Target, a glycosyltransferase subfamily 4-like N-terminal domain-containing protein from Bacteroides xylanisolvens (possibly one domain of it): MNILFLMKYYSLGGVEMVTNVLASRFLDNGCRVSIVSFIEPSNEILCRKDSRIIYYLLSGFNTSKKNIDQLRNILIEEKIDIVINQWGLPYVPIYVLKKASKGLSLKNIFSSS

Starting binder, an antibody Fv made of a VH and a VL domain: VH: QVQLQQSDAELVKPGASVKISCKASGYNVTYYKMHWVKQKPEQGLEWIGYIRIYYGRTKYNEKFKGKATLTADKSSSTAYMQLNSLTSEDSAVYFCKMGVLDYWGQGTTLTVSS VL: DIVMTQSQKFMSTSLGNRVSVTCKASQNVNGYLAWFQQKPGQSPKTLIYSYNKRASGVPDRFTGSGSGTDFTLTINNVQSEDLAEYFCQQGESTPYTFGGGTKLEIK

Co-folded model of the target and the binder:
């Protein structure tokens, strides 16, 4: 099972640390895990993450065609089955994911914390 | 958008080695896989392997282990393929490509003359 | 390794006709199939990915179909610029193998 966490930020924060813990648990259970953020990550979290996690950076926090195409390429290249959105319901990630996942067989899960 | 620029054509003798480069331009290209493909006249296309530029992690077609070595320099967004112990069977056009929505390099022609 | 077979190595057609290029996988590829067009002296160009999704800028007269192990690239209303070789490639498991190619001639 191939899992993608879609995030605005990937830096040293509570949401990001919870995401890393969940990702490690999925990896330990035989999943593959990707993390994608819109905003440039901190060097510290890239050094601290489980080395099995594959990280991608999109092109800023916006709904551009560039972001949609980049995310779509990631979804296909990593054969993603499930996308987990780790923060509330901000418009940008939902819109970009909806457009990027059009016609793909994958499930979209929102975190309610 | 992504653009892939490969190094110039090579003419080499049997037994030599060659290193073909593929420079990617564009934002965030270092996080993506760079694939390498061999095309011989009359034999079609063969997938050689890929490298994840940022991580340096590779996956090879077993047929090309020992023949090809994939490396990358993430600071310059450049992937490299070294071909060792060249024979006439290695004469081909070699392509780099990035992603499934696919940016292809222009190709690098390798001629191994006996 | 997954063997990809394009049984038709050469095909000939006339302008405006419909042509179908076939590709068969030796095992299920779960829809991870791409079609490429290569014109003489050029790099390959992606036409179709995920067996039936048209790449950006590809005319809608190109369509991909199939399932499991059997895949088809259909070219409707063939144009003179469609003179090319067409390859399939599976992306299910490494090594990501190609079909042998189908050369399309336009009479």
């Amino acid at each position: 099972m191939n899992i993608l966490f879609l995030m605005k930020y990937y830096s040293l924060g509570g949401v990001e640390m919870v995401t890393n813990v969940l990702a490690s648990r999925f990896l330990d259970n035989g999943c593959r895990v990707s993390i994608v953020s819109f905003i440039e990550p901190s060097n510290e979290i890239l050094c601290r993450k489980d080395s099995r996690i594959i990280y991608y950076l999109l092109s800023g926090f916006n709904t551009s065609k560039k972001n949609i195409d980049q995310l779509r390429n990631i979804l296909i290249e990593e054969k993603i089955d499930i996308v987990i959105n780790q923060w509330g319901l901000p418009y940008v990630p939902i819109y970009v994911l909806k457009k990027a996942s059009k016609g793909l067989s994958l499930k979209n899960i929102f975190s309610s914390s | 958008q992504v653009q892939l620029q490969q190094s110039d054509a090579e003419l080499v003798k049997p037994g030599a080695s060659v290193k073909i480069s593929c420079k990617a331009s564009g934002y965030n290209v270092t996080y993506y896989k760079m694939h390498w493909v061999k095309q011989k006249p009359e034999q079609g296309l063969e997938w050689i392997g890929y490298i994840r530029i940022y991580y340096g992690r590779t996956k090879y077609n077993e047929k090309f282990k020992g023949k090809a070595t994939l490396t990358a320099d993430k600071s310059s967004s450049t992937a490299y393929m070294q071909l060792n112990s060249l024979t006439s069977e290695d004469s081909a056009v070699y392509f780099c490509k990035m992603g499934v929505l696919d940016y292809w390099g222009q190709g690098t022609t390798l001629t191994v003359s006996s | 390794d997954i063997v990809m077979t394009q049984s038709q190595k050469f095909m000939s057609t006339s302008l405006g006709n419909r042509v179908s290029v076939t590709c068969k996988a030796s095992q299920n590829v779960n829809g991870y199939l791409a079609w490429f067009q290569q014109k003489p002296g050029q790099s390959p160009k992606t036409l179709i990915y995920s067996y039936n999704k048209r790449a950006s800028g590809v005319p809608d007269r190109f369509t991909g179909s199939g399932s499991g192990t059997d895949f088809t690239l259909t070219i409707n209303n063939v144009q003179s610029e469609d003179l090319a070789e067409y390859f399939c490639q599976q992306g299910e498991s490494t090594p990501y193998t190609f079909g042998g190619g189908t050369k399309l001639e336009i009479k």

Residues are numbered sequentially along each chain, not by an antibody scheme. Binder residues are marked VH or VL; the rest belong to the target. The structures and the outcomes below all come from a computer model, and no experiment has tested them.

The site combines a strand edge, a helix face and nearby loops. VH covers most of it. In the starting design, VH Tyr31 and VH Tyr32 lie over the target's Tyr55, Tyr56, Leu57 and Ile74, VH Arg52 reaches the target's Ile54 and Glu78, and the tip of CDR-H3 rests on the target's Arg72, Asn73 and Ile76. VL works at the other end of the helix, around the target's Arg72 and Lys79. The surface is thus greasy in places and strongly charged in others, with lysines and arginines close to glutamates. Each step below tries one mutation on the incumbent, the best design so far.

In CDR-L1, VL Tyr32 packs against the target's Lys79. Is the effect of VL tyrosine 32 to glutamate on predicted affinity positive, negative, or null?

Negative; the starting design stays the incumbent. Glutamate still touches the target's Lys79, but the model shows no salt bridge between them. Elsewhere, VL Tyr49 no longer packs on the target's Arg72, while VH Lys33 gains a salt bridge with the target's Glu77. A likely reason is that the lost aromatic surface is not repaid by the new charge.

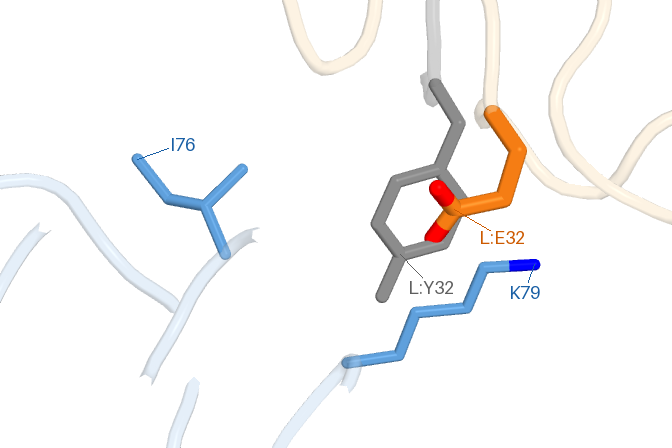
VL tyrosine 32 to glutamate, old side chain in gray and new one in orange, with the target's Ile76 and Lys79 in blue. Throughout, dashed lines are the polar contacts of just the one model drawn; the text counts only contacts that most of the models share.

VL Lys53, in CDR-L2, packs on the target's Gly103. Can the VL lysine 53 to phenylalanine variant out-bind the incumbent, as modelled?

Yes, it can, and by a large margin, so it becomes the new incumbent. Phenylalanine rests on the same Gly103. Across the interface, VH Lys33 pairs with the target's Glu77, VH Arg52 hydrogen-bonds to the target's Tyr56 and VH Leu101 reaches the target's Asp69, while VL Glu92 loses a backbone hydrogen bond to the target's Lys79. The target is basic here, with Arg72 and Lys102 nearby, so a plausible reason is that a neutral aromatic ring suits the spot better than another positive charge.

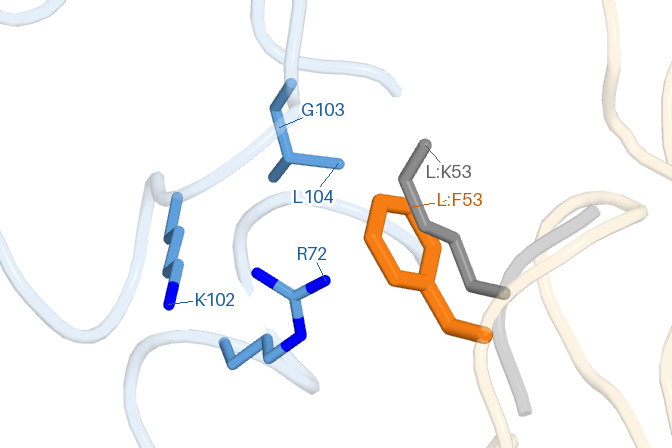
VL lysine 53 to phenylalanine, with the target's Arg72, Lys102, Gly103 and Leu104.

VH Tyr27, at the start of CDR-H1, packs on the target's Lys66. Is the target expected to be bound less tightly after VH tyrosine 27 to lysine?

No, about equally tightly, and the incumbent is kept. The new lysine only grazes the target's Lys66 and Gln70. Two lysines have no reason to attract, yet the loss of packing costs nothing visible, which suggests that this edge position contributes little.

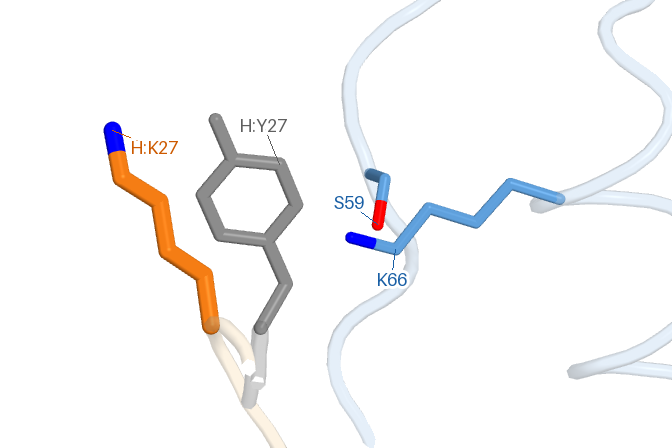
VH tyrosine 27 to lysine, with the target's Ser59 and Lys66.

VL Glu92, in CDR-L3, makes only slight contact with the target's Lys79. Is the effect of VL glutamate 92 to tyrosine on predicted affinity positive, negative, or null?

Positive, and the mutation is carried forward. The contacts do not say why: tyrosine touches the target's Lys79 as lightly as glutamate did, and nothing else in the interface is seen to change. Charge alone would have argued for keeping a glutamate near a lysine, so the gain is best left unexplained.

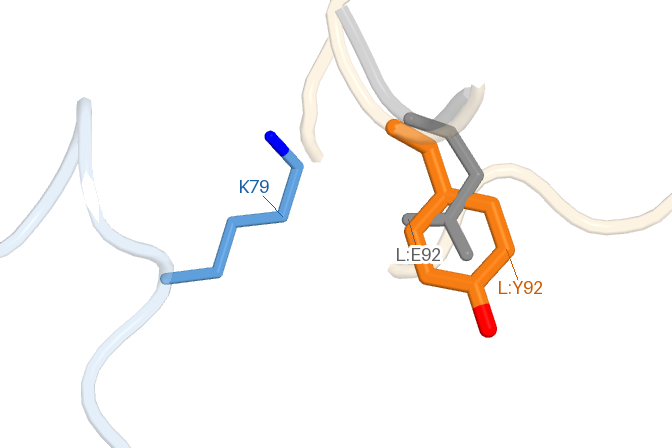
VL glutamate 92 to tyrosine, with the target's Lys79.

VH Arg52, in CDR-H2, packs on the target's Ile54 and forms a salt bridge with the target's Glu78, although the target's Arg32, of like charge, is close. Can the VH arginine 52 to tyrosine variant out-bind the incumbent, as modelled?

No, it falls short, and the incumbent stands. Tyrosine packs on the target's Ile54 and Tyr56 and hydrogen-bonds to the backbone of the target's Tyr55, but the salt bridge is gone. VH Tyr32 also loses its packing on the target's Tyr56 and Ile74. Probably the ring can do only half of arginine's work: it covers the greasy patch but cannot pair with the glutamate.

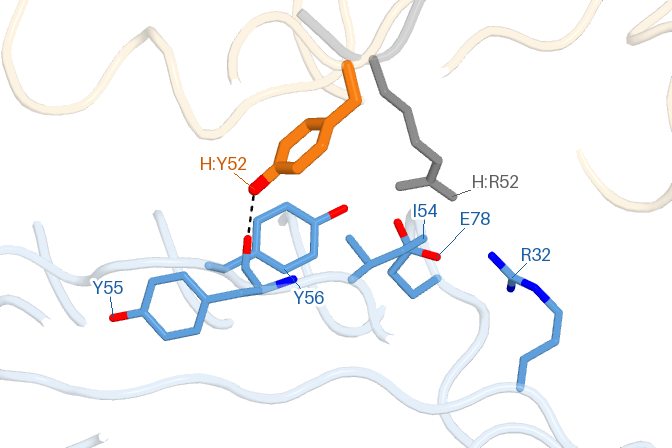
VH arginine 52 to tyrosine, with the target's Arg32, Ile54, Tyr55, Tyr56 and Glu78.

VH Gly99, in CDR-H3, lightly touches the target's Asn73 and Glu77. Is the target expected to be bound less tightly after VH glycine 99 to valine?

Yes, far less tightly, and the mutation is dropped. Valine packs on the target's Glu77, but its neighbors move: VH Val100 leaves the target's Ile76 for Asn73 and Glu77, and VH Leu101 loses the target's Asp69 and Arg72. The likely cause is bulk, since a side chain where glycine had none would crowd a tightly fitted loop.

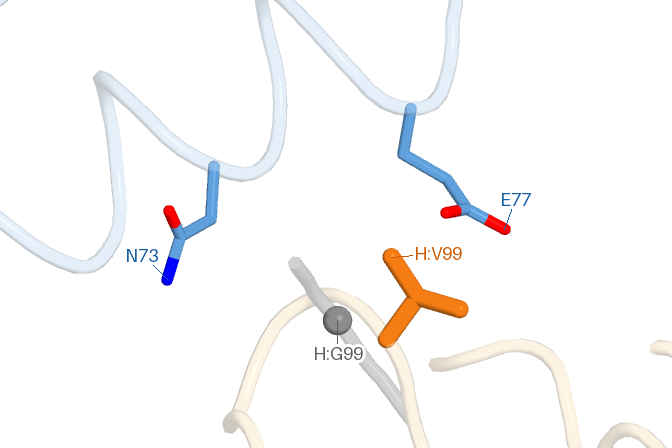
VH glycine 99 to valine, with the target's Asn73 and Glu77.

VH Leu101, also in CDR-H3, packs on the target's Asp69, Arg72 and Asn73, and its backbone hydrogen-bonds to Asn73. Is the effect of VH leucine 101 to isoleucine on predicted affinity positive, negative, or null?

Negative; the incumbent is unchanged. Isoleucine keeps only the packing on the target's Asn73, and the backbone hydrogen bond disappears. The two side chains are equally greasy and have the same number of atoms, so the difference probably lies in shape.

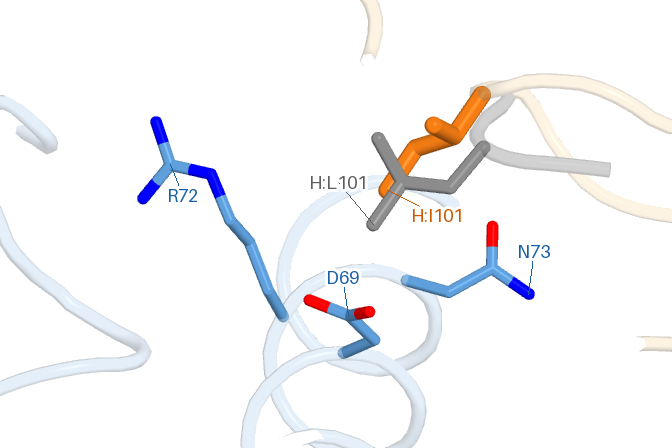
VH leucine 101 to isoleucine, with the target's Asp69, Arg72 and Asn73.

VH Tyr31, in CDR-H1, packs on the target's Tyr55, Tyr56 and Leu57. Can the VH tyrosine 31 to leucine variant out-bind the incumbent, as modelled?

No, it falls short and is set aside. Leucine still covers the target's Tyr56 and Leu57 but loses Tyr55. Other contacts go too, among them the packing of VH Tyr32 on the target's Ile74 and the backbone hydrogen bond from VH Leu101 to Asn73. A smaller side chain without a ring probably covers too little of this aromatic patch.

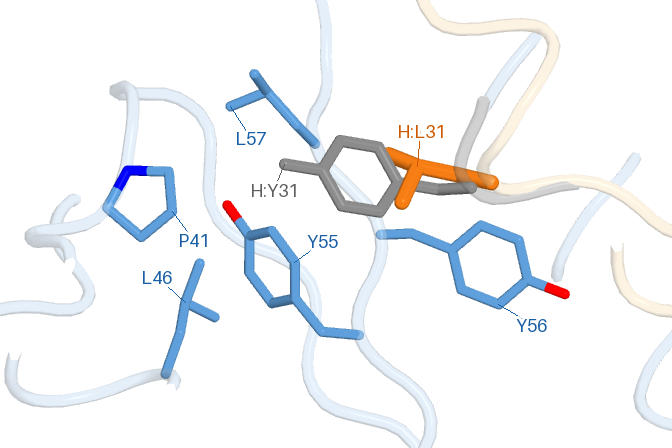
VH tyrosine 31 to leucine, with the target's Pro41, Leu46, Tyr55, Tyr56 and Leu57.

VL Tyr49, a framework residue beside CDR-L2, hydrogen-bonds to the target's Arg72 and packs on Arg72 and Ile76. Is the target expected to be bound less tightly after VL tyrosine 49 to aspartate?

No, more tightly, and the variant becomes the incumbent. Aspartate forms a salt bridge with the target's Arg72 and still packs on Ile76. The gain comes even though VH Asn28 loses its contacts with the target's Leu57 and Leu58. Opposite charges offer the simplest reason: an acid answers an arginine more strongly than a neutral hydroxyl does.

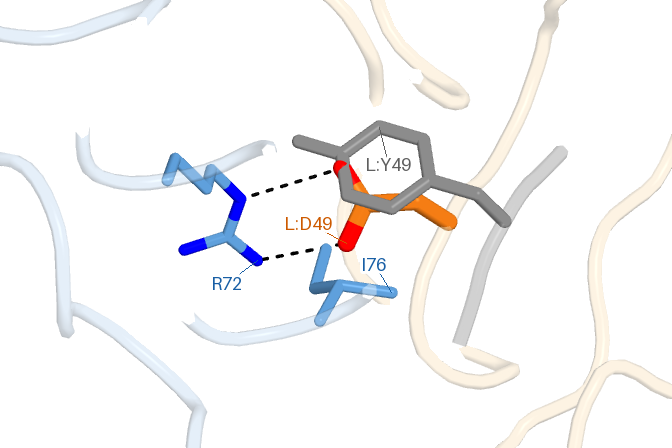
VL tyrosine 49 to aspartate, with the target's Arg72 and Ile76.

VL Tyr96, in CDR-L3, hydrogen-bonds to the target's Lys79. Is the effect of VL tyrosine 96 to arginine on predicted affinity positive, negative, or null?

Negative, so the incumbent keeps its tyrosine. Arginine finds a salt bridge with the target's Glu77 but sits near Lys79, a like charge, and the old hydrogen bond is lost. Across the interface, VH Tyr32 loses hydrogen bonds to the target's Gln70 and to the backbone of Leu57, while VH Asn28 regains contact with Leu57. Repulsion from the lysine probably offsets the new pairing.

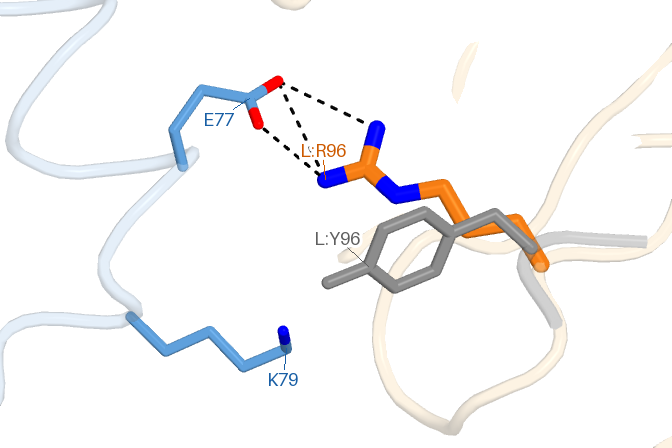
VL tyrosine 96 to arginine, with the target's Glu77 and Lys79.

VH Tyr32, in CDR-H1, packs on the target's Tyr56 and Ile74 and hydrogen-bonds to Gln70 and to the backbone of Leu57. Can the VH tyrosine 32 to proline variant out-bind the incumbent, as modelled?

No, it falls short, and the incumbent holds. Proline makes no lasting contact with the target, and the neighboring VH Tyr31 loses its packing on Leu57. Proline is small and has no hydroxyl, so it likely can replace neither the packing nor the hydrogen bonds.

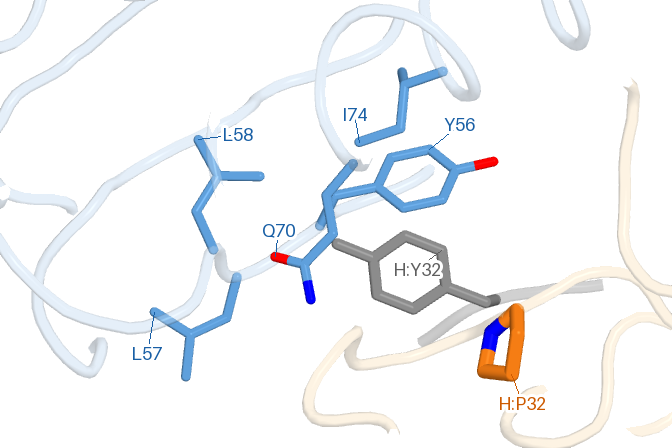
VH tyrosine 32 to proline, with the target's Tyr56, Leu57, Leu58, Gln70 and Ile74.

VH Arg52 now packs on the target's Ile54, hydrogen-bonds to Tyr56 and pairs with Glu78, still with Arg32 close by. Is the target expected to be bound less tightly after VH arginine 52 to glutamate?

Yes, far less tightly, and the mutation is rejected. Glutamate keeps no steady contact with the target, not even a salt bridge with the nearby Arg32. VH Lys33 also loses its salt bridge with the target's Glu77. The reversed charge probably repels the target's Glu78, which arginine had attracted.

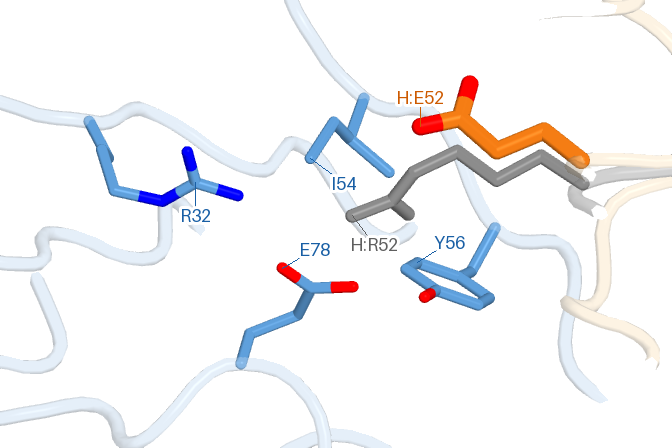
VH arginine 52 to glutamate, with the target's Arg32, Ile54, Tyr56 and Glu78.

VL Tyr96 still holds its hydrogen bond to the target's Lys79. Is the effect of VL tyrosine 96 to tryptophan on predicted affinity positive, negative, or null?

Negative, and the incumbent remains. Tryptophan merely brushes the target's Glu77, and the hydrogen bond to Lys79 is gone. On the VH side, Tyr32 loses its hydrogen bond to the target's Gln70, Asp102 its hydrogen bond to Asn73, and Leu101 its packing on Arg72. Tryptophan is aromatic too, but bulkier and without tyrosine's hydroxyl, so a ring alone seems not to be enough.

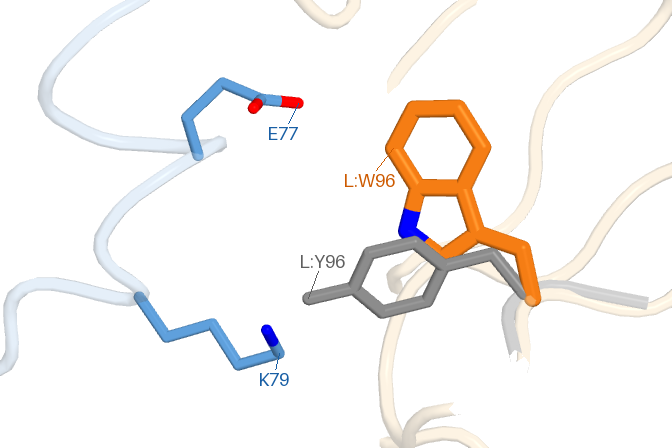
VL tyrosine 96 to tryptophan, with the target's Glu77 and Lys79.

VL Ser93, in CDR-L3, comes only lightly against the target's Lys79. Can the VL serine 93 to threonine variant out-bind the incumbent, as modelled?

No, it ties, and the incumbent is kept. Threonine has no steady contact with the target. It adds one methyl group and keeps the hydroxyl, a small change at a place that seems to carry little of the binding.

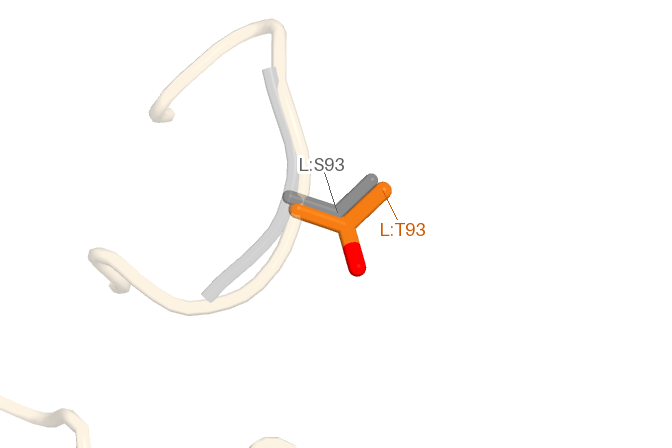
VL serine 93 to threonine, with no target residue close enough to be drawn.

VH Arg52 has the same contacts as before: the target's Ile54, Tyr56 and Glu78, with Arg32 near. Is the target expected to be bound less tightly after VH arginine 52 to lysine?

Yes, far less tightly, so arginine stays. Lysine preserves the salt bridge with the target's Glu78 but loses the packing on Ile54 and the hydrogen bond to Tyr56. VH Tyr32 also loses its hydrogen bond to Gln70, and VH Leu101 its packing on Arg72. The positive charge is evidently not sufficient by itself; arginine's larger, flatter head group probably matters as well.

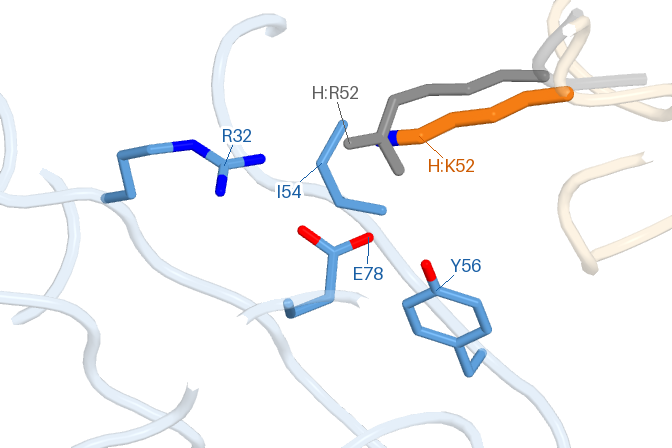
VH arginine 52 to lysine, with the target's Arg32, Ile54, Tyr56 and Glu78.

The best design overall is therefore the starting Fv with three VL mutations: lysine 53 to phenylalanine, glutamate 92 to tyrosine and tyrosine 49 to aspartate. It is predicted to bind far better than the start: VH: QVQLQQSDAELVKPGASVKISCKASGYNVTYYKMHWVKQKPEQGLEWIGYIRIYYGRTKYNEKFKGKATLTADKSSSTAYMQLNSLTSEDSAVYFCKMGVLDYWGQGTTLTVSS VL: DIVMTQSQKFMSTSLGNRVSVTCKASQNVNGYLAWFQQKPGQSPKTLIDSYNFRASGVPDRFTGSGSGTDFTLTINNVQSEDLAEYFCQQGYSTPYTFGGGTKLEIK

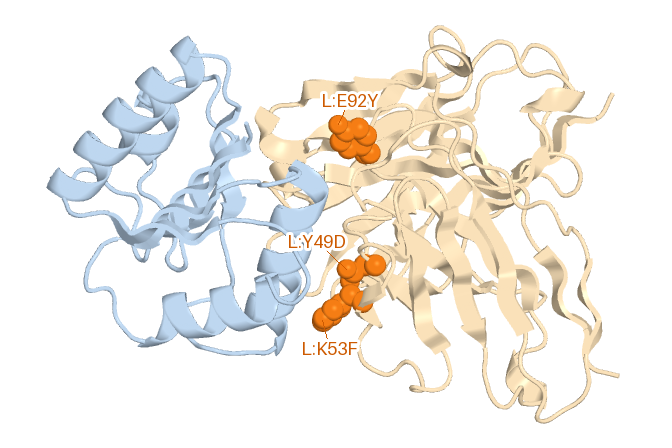
The whole final complex, target in pale blue and binder in pale orange, with the side chains that differ from the start as orange spheres.

What does this target want from a binder? The predictions favor a VH that stays much as it began. At VH 52 they favor arginine, which packs on the target's Ile54 while pairing with Glu78; tyrosine keeps the packing, lysine keeps the charge, glutamate keeps neither, and all three do worse. VH 31 and VH 32 favor tyrosine over the strand residues Tyr55 to Leu57 and the helix's Ile74, with leucine and proline as poor substitutes. In CDR-H3, VH 99 favors glycine over valine, and VH 101 favors leucine over isoleucine, so added bulk or a changed shape is a risk there.

On the VL side, the predictions favor an acid at VL 49 to meet the target's Arg72, and an aromatic, uncharged side chain at VL 53, where the surroundings are basic. VL 32 favors tyrosine over glutamate, so an acid near a lysine is not a sure gain. VL 96 favors a tyrosine that can hydrogen-bond to the target's Lys79, over both arginine and tryptophan. Tyrosine at VL 92 also helps, for reasons the contacts leave open. VH 27 and VL 93 tolerate the one mutation tried at each, so they look like poor places to seek large gains. Several other contacts, such as VH Lys33 with the target's Glu77 and Glu78, were never tested by mutation, and their weight remains unknown.